Mutating a nanobody against 2-iminobutanoate/2-iminopropanoate deaminase

The starting design was a 119-residue nanobody (VHH) set against a mostly helical surface of a metazoan 2-iminobutanoate/2-iminopropanoate deaminase. All complexes here were computer models, and the binding outcomes were predicted from them, not measured.

Target sequence: MTSLIKKVINSAKAPKAIGAYSQAVLVDRTIYISGQVGLDPSSGQLVPGGIVEETKQALTNIGEILKAADCTFSNVVKATILLTDIKDFGTVNEIYKQYFKGSFPARAAYQVAALPIGARVEIEAVAVKGPLTEASL

Starting nanobody: QLQLVESGGGLVQPGGSLRLSCEASGFSLIDADLGWYRQAPGKQRELVAFIFKSGTTIYADSVKGRFTISRDNAKNTVYLQMNSLRPEDTAIYYCAADRFRDSDYYRYWGKGTPVTVSS

The predicted pose of the binder on its target:
Amino acid sequence: MTSLIKKVINSAKAPKAIGAYSQAVLVDRTIYISGQVGLDPSSGQLVPGGIVEETKQALTNIGEILKAADCTFSNVVKATILLTDIKDFGTVNEIYKQYFKGSFPARAAYQVAALPIGARVEIEAVAVKGPLTEASL
Amino acid sequence: QLQLVESGGGLVQPGGSLRLSCEASGFSLIDADLGWYRQAPGKQRELVAFIFKSGTTIYADSVKGRFTISRDNAKNTVYLQMNSLRPEDTAIYYCAADRFRDSDYYRYWGKGTPVTVSS
């Protein structure tokens, strides 16, 4: 009969939250990770080179936030991919798929009118902390 | 020692062709994603063509239909066939290899090969 604990997750190796949001929030075992763009946390700038570099940096940033919560990409159960050009989805998918072993998260992907700082891609994730066992049928 | 070495650049007239090669030493390209980038004076380095280890390719809009990226894993080499060259293709061309290790990608760069398209 106790209230749930809300814990803010921070990683110094991911872009600092500089607005009205947290990098991630953990409640019970569920981690809600803010959308990550291809921002280099050390420079504070969008990485140059386009969609390939931005996708990799966005996923690196998510990975650092997961580490701060003692999680890996195997804990991710839902992902949302936002694109400024849907024609980039195939490229993003080639990169994204390398981060997951076994089953993939549930996913939505869609085009938006614009993303922060002129980014081409933004990825948000929901993860569940602790060991996850694959259900048998 | 891990290296990427580009070759095949040079001076060519508009409408001409060049084939760039990039050979890796010290590691295998078979599990790498490979790309060609270019940088003109005073401009940012930009993606020209990319080929994933799956074989999927992408091209910058400015080179579609003119450039073709390919790989030969037996020769540990990636190629860029550049046809119908234009003065705006003048740049230093760089090879890149992306390897997925330790839960993320690491990139290796070549030193570049200059291409000049001029009369």

Residues are numbered sequentially along each chain, without an antibody numbering scheme.

The binder used two of its variable loops, CDR2 and CDR3, and part of its framework. In CDR2, F50 lay against target V52, F52 against target T91, E94 and I95, and I58 against target T91. Binder S54 and T56 hydrogen-bonded to target E94, and binder K53 to target Q98. In CDR3, F100 and Y105 met target Q98 and Y99, while D104 hydrogen-bonded to target T60 and Y99. Salt bridges joined binder D98 to target K56 and binder R107 to target E53, which also formed a hydrogen bond with framework Y37.

Each mutant was made from and compared with the reference, meaning the best design so far, initially the starting one.

1. F100V replaced a CDR3 phenylalanine that rested on target Q98 and Y99 with a small, branched side chain. Predicted affinity fell sharply. The mutant could not be placed reliably on the target, so its contacts were unknown. Valine probably lacked the reach and flat surface that the ring offered these residues.

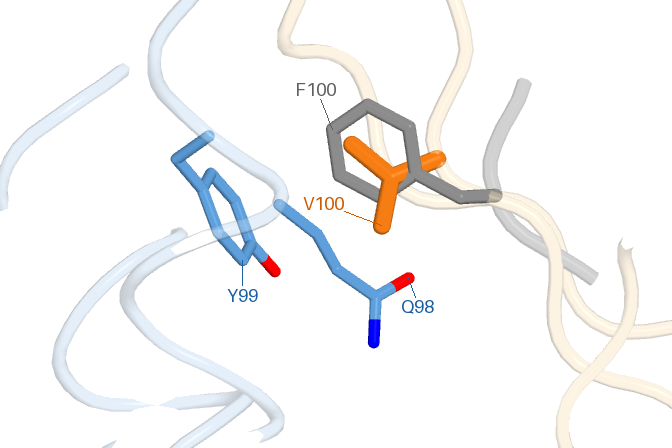
F100V beside target Q98 and Y99, with the old side chain in gray, the new one in orange and target residues in blue. Only one of the repeated predictions is pictured each time, with dashes for its possible hydrogen bonds; the text goes by what most predictions agree on, which may be fewer bonds.

2. F52Y added a hydroxyl to the CDR2 ring that lay against target T91, E94 and I95. The result was a large predicted loss, and no dependable binding mode emerged. The site may have had little room for an extra polar group, which is costly to bury without a hydrogen-bond partner.

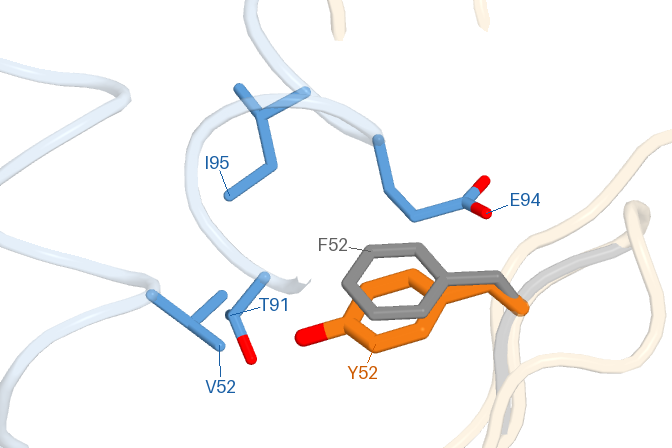
F52Y overlaid on the reference pose, with target V52, T91, E94 and I95.

3. D104E lengthened the CDR3 aspartate that hydrogen-bonded to target T60 and Y99 and also leaned on that tyrosine. The mutation was predicted to be neutral, and the reference was retained. The glutamate gave up those contacts and sat near the similarly charged target E64. This suggested that an acidic or polar side chain mattered more here than the exact hydrogen bonds.

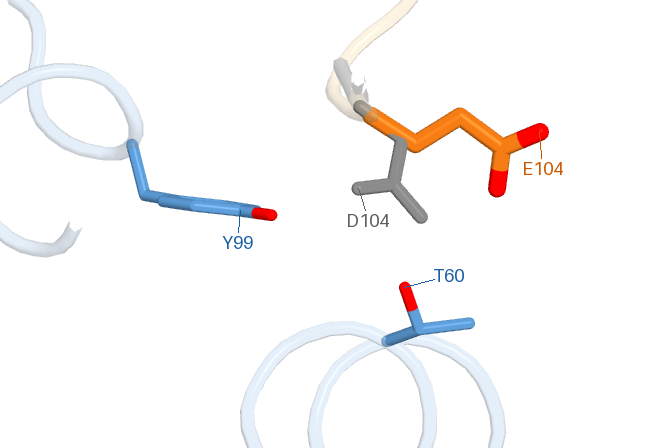
D104E with target T60 and Y99.

4. D104G removed the same side chain, and with it the carboxylate that engaged target T60 and Y99. Predicted affinity decreased. Glycine only grazed target Y99. It offered no polar group in exchange and may also have loosened the loop, since glycine allows many more backbone conformations than other residues.

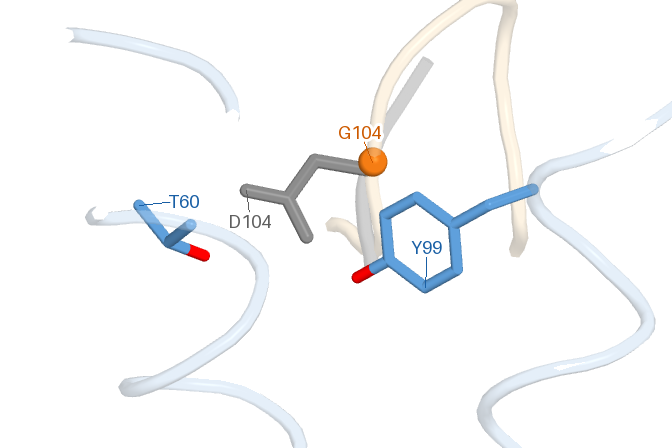
D104G shown beside target T60 and Y99.

5. D98Q put a longer, neutral amide in place of the CDR3 aspartate that lay against target K56 and formed a salt bridge with it. Predicted affinity was far lower, and the mutant's position on the target was uncertain. Glutamine can form hydrogen bonds but cannot balance a lysine's charge, so the missing ion pair was a likely cause.

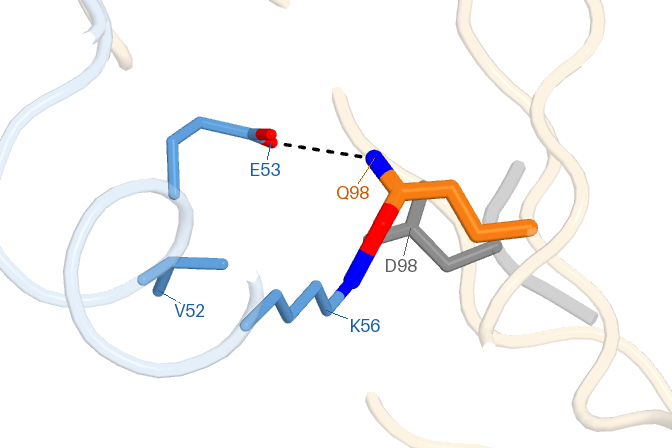
D98Q near target V52, E53 and K56.

6. D104L exchanged the binder aspartate bonded to target T60 and Y99 for a nonpolar residue of similar shape. It was predicted to be deleterious. Leucine made only glancing contact with target T60. Set beside the tolerated glutamate, this pointed to charge or polarity as the useful property at this position.

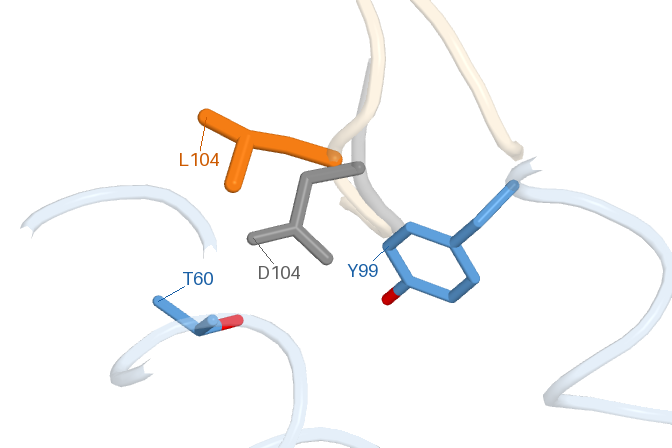
D104L next to target T60 and Y99.

7. Y105T shrank the CDR3 tyrosine that spread across target K56, I95, Q98 and Y99. Predicted affinity fell steeply, and modelling produced no convincing complex. Threonine kept a hydroxyl but was presumably much too short to span the helical surface that the ring had covered.

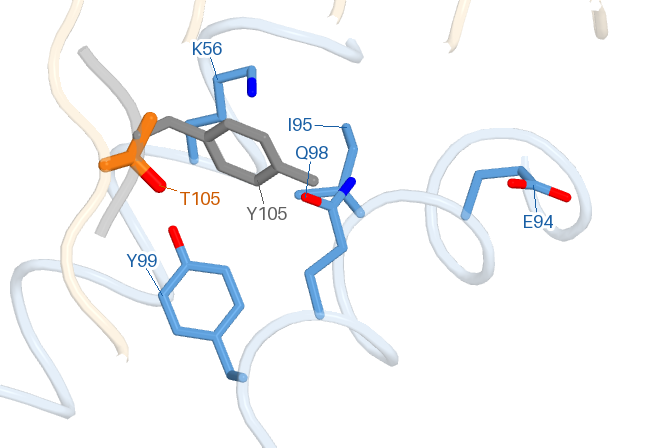
Y105T among target K56, E94, I95, Q98 and Y99.

8. D104P introduced proline where the binder's aspartate had hydrogen-bonded to target T60 and Y99. A large predicted loss followed, with no well-defined placement on the target. Proline lacks both a polar side chain and a backbone NH, and its ring restricts the backbone. A distorted CDR3 could explain why it cost more than glycine or leucine.

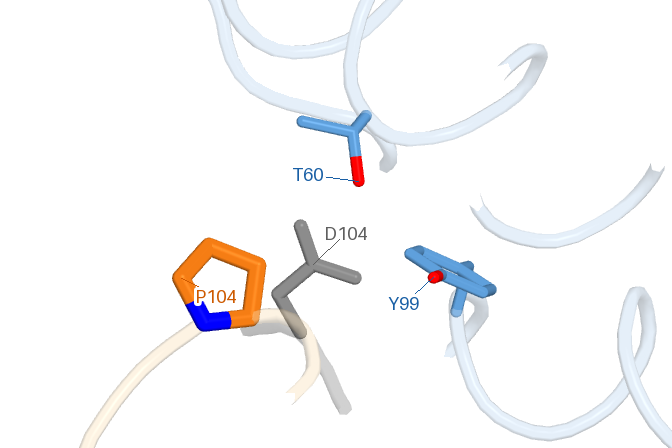
D104P overlaid on the reference pose, with target T60 and Y99.

9. R101I substituted a branched, nonpolar residue for a CDR3 arginine that had no persistent contact with the target. Predicted affinity was lower. Isoleucine made no lasting contact either, so the contacts did not explain the result; an indirect effect on loop shape was possible.

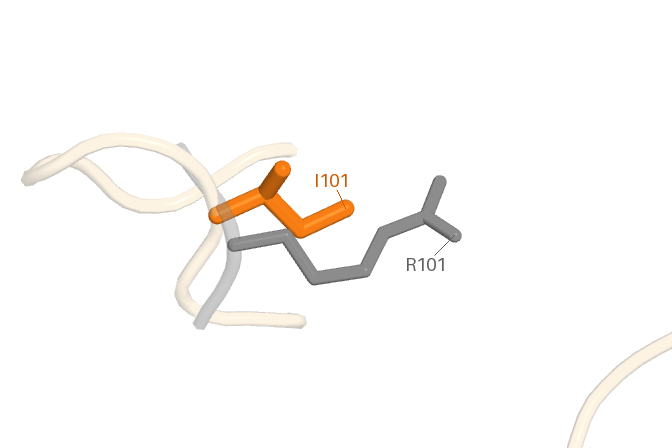
R101I, with no target residue near enough to be drawn.

10. F100I placed isoleucine at the CDR3 position whose ring rested on target Q98 and Y99. The mutation was predicted to be strongly deleterious, and the model gave no trustworthy contacts. Isoleucine is hydrophobic and larger than valine, so hydrophobicity alone seemed insufficient. The site probably suited a flat ring, though branching close to the backbone, which both substitutes share, may also have hurt.

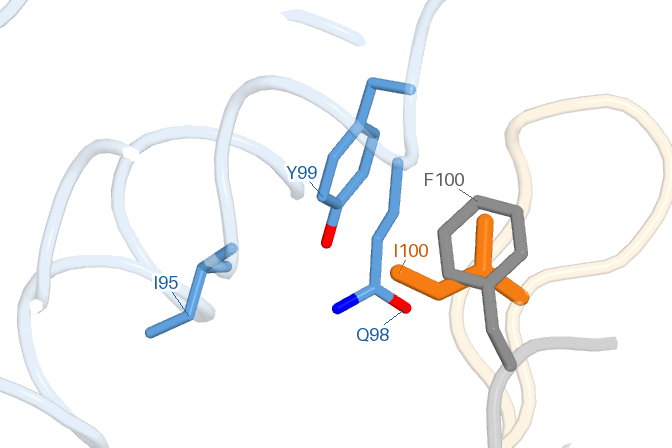
F100I with target I95, Q98 and Y99.

11. F52H brought a smaller, more polar ring to the CDR2 position touching target T91, E94 and I95. Predicted affinity decreased greatly, and the binding geometry was left unresolved. Together with the tyrosine mutant, this implied that being aromatic was not enough and that phenylalanine's size and nonpolar character counted.

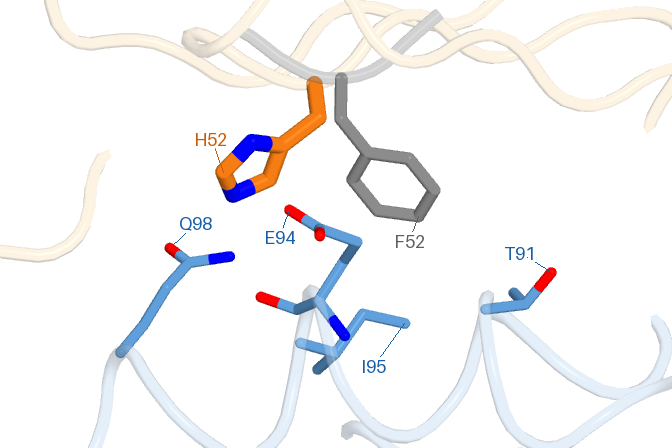
F52H beside target T91, E94, I95 and Q98.

12. F52D replaced that phenylalanine, seated on target T91, E94 and I95, with a short acid. Predicted affinity was much lower. The nanobody adopted a different pose, in which the aspartate hydrogen-bonded to target T91 but came close to the negative charge of target D88. Losing the ring and bringing an acid toward target E94 probably disfavored the original arrangement.

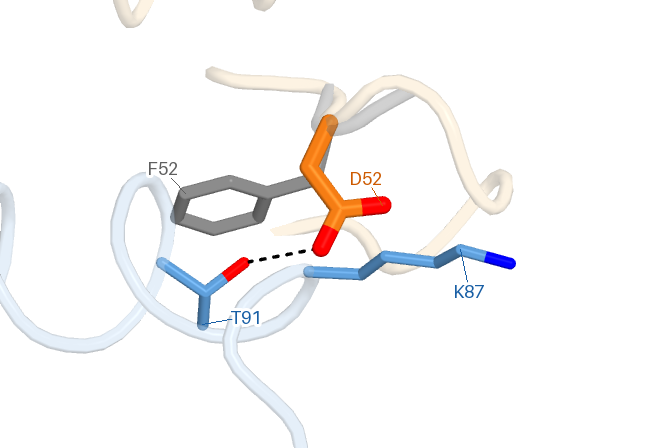
F52D with target K87 and T91, the reference binder overlaid on the mutant's pose.

13. I58V trimmed one carbon from the CDR2 isoleucine that lay against target T91. Predicted affinity rose, and this mutant became the reference. Valine still touched target T91, while framework L47 gained contacts with target G49 and V52. The smaller side chain may have let the neighboring framework settle closer, so that the benefit arose beyond the mutated residue itself.

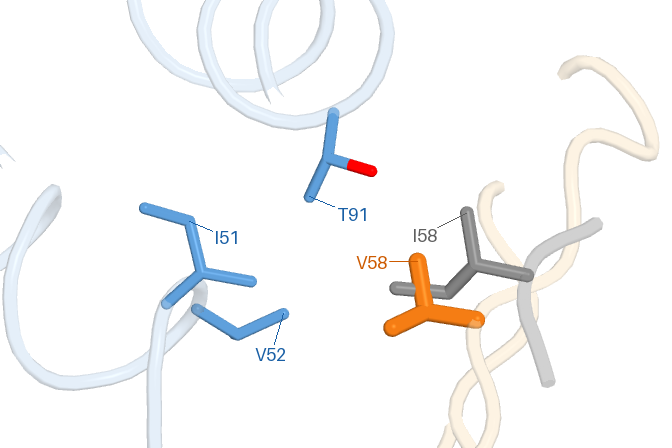
I58V near target I51, V52 and T91.

14. T56L, made on the I58V reference, put leucine in place of a CDR2 threonine that touched target E94 and hydrogen-bonded to it. This gave a predicted gain, and I58V+T56L became the reference. Leucine lost the hydrogen bond but lay against target T91 as well as E94; elsewhere, a contact between binder Q44 and target P48 disappeared. Covering the carbon-rich parts of these polar residues apparently outweighed a hydrogen bond that water could also supply.

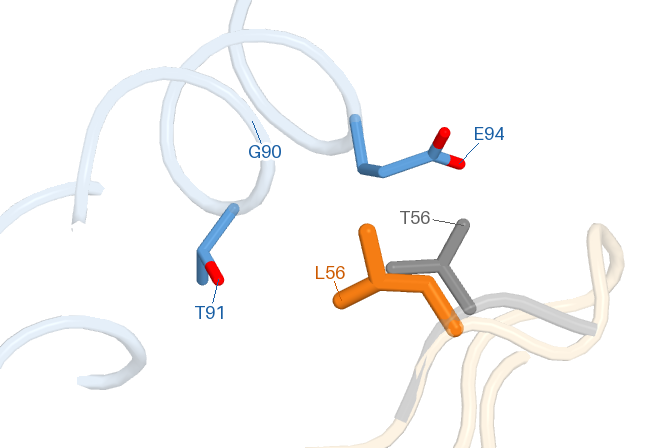
T56L alongside target G90, T91 and E94.

15. F100V, now on I58V+T56L, again removed the ring that met target Q98 and Y99. Predicted affinity fell far below that of the reference. Valine touched only target Q98, and binder D104 lost its hold on target T60 and Y99. New hydrogen bonds ran from binder D33 to target Q98 and from binder S103 to the backbone of target Y99, and binder D102 formed a salt bridge with target K101. These did not compensate, which suggested that the ring both covered the tyrosine and helped position CDR3.

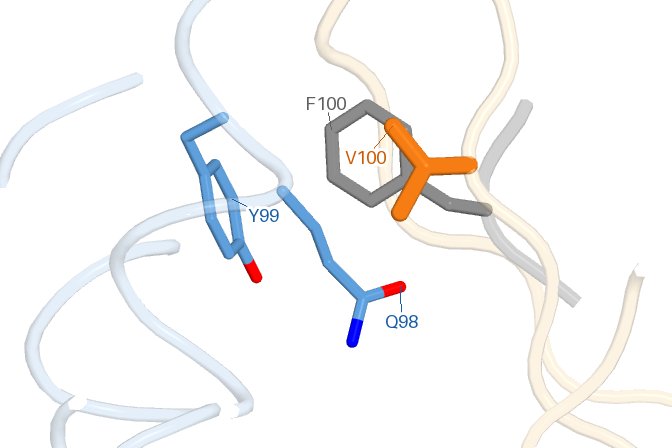
F100V with target Q98 and Y99.

16. R99E reversed the charge of a CDR3 arginine that did not consistently touch the target. Predicted affinity was essentially unchanged, and the mutation was not carried forward. Glutamate likewise found no regular partner, so the sign of the charge here probably mattered little to the interface.

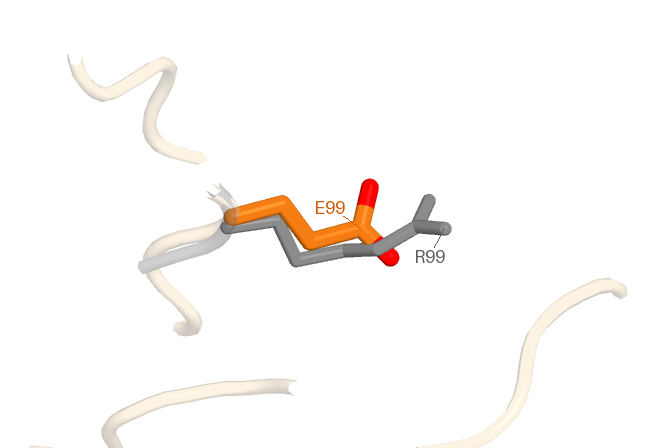
R99E, with no target residue within drawing range.

17. F52Y, this time on I58V+T56L, added a hydroxyl to the ring lying on target T91, E94 and I95. The predicted loss was large. Tyrosine kept contact only with target E94, while binder L47 parted from target G49 and binder V58 from target V52. The hydroxyl seemed to prevent the ring from seating fully, disturbing the nearby packing too.

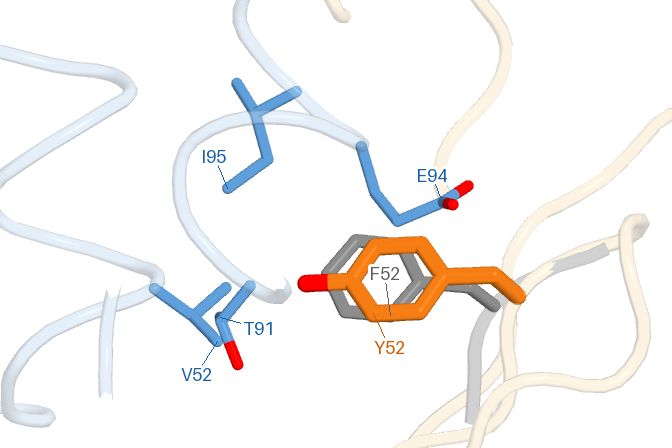
F52Y among target V52, T91, E94 and I95.

18. D104P, also on I58V+T56L, replaced the aspartate that still hydrogen-bonded to target T60 and Y99. Predicted affinity decreased sharply. Proline had no sustained contact with the target, although binder D33 gained a hydrogen bond to target Q98 and binder Q44 again touched target P48. As before, a constrained backbone probably added to the cost of losing the acid.

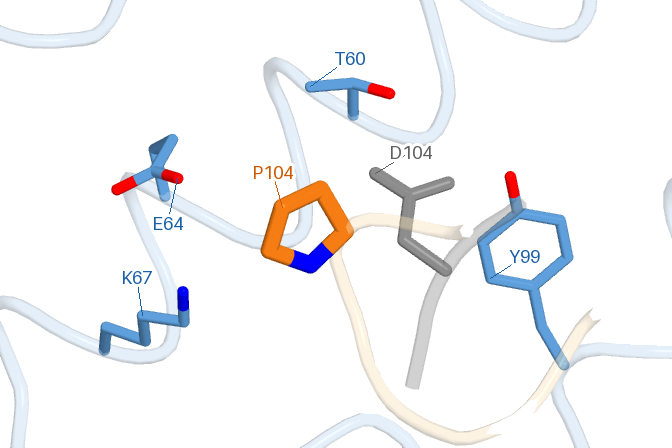
D104P with target T60, E64, K67 and Y99.

The best design overall was I58V+T56L. Its predicted affinity was far higher than that of the starting nanobody, and its interface was modelled with confidence.

Final nanobody: QLQLVESGGGLVQPGGSLRLSCEASGFSLIDADLGWYRQAPGKQRELVAFIFKSGLTVYADSVKGRFTISRDNAKNTVYLQMNSLRPEDTAIYYCAADRFRDSDYYRYWGKGTPVTVSS

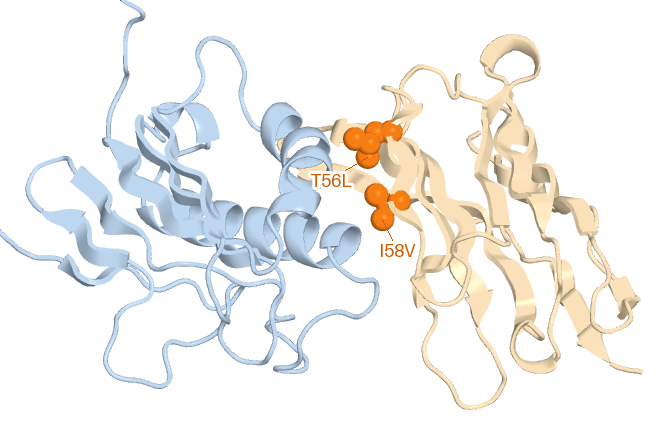
The whole final complex, with the target in pale blue, the binder in pale orange and the side chains changed by I58V+T56L as orange spheres.

Against this target, the predictions favored a binder with an aromatic core: F52 on target T91, E94 and I95, F100 on target Q98 and Y99, and Y105 reaching from target K56 to I95, Q98 and Y99. They also favored acids in CDR3, with aspartate at binder position 98 to pair with target K56, and aspartate or glutamate at 104. The predicted gains came from aliphatic side chains around target T91, namely leucine at binder position 56 and the smaller valine at 58. Binder Y37 and R107 at target E53, L47 and F50 at target V52, and S54 at target E94 completed the interface, but they were never mutated, so their preferences remained untested.

The changes to avoid in the binder, according to the predictions, were polar or charged replacements at 52, smaller branched residues at 100 or 105, a neutral amide at 98, and glycine, leucine or especially proline at 104. Even loop positions without a target partner called for care, since R99E was predicted to be neutral and R101I deleterious.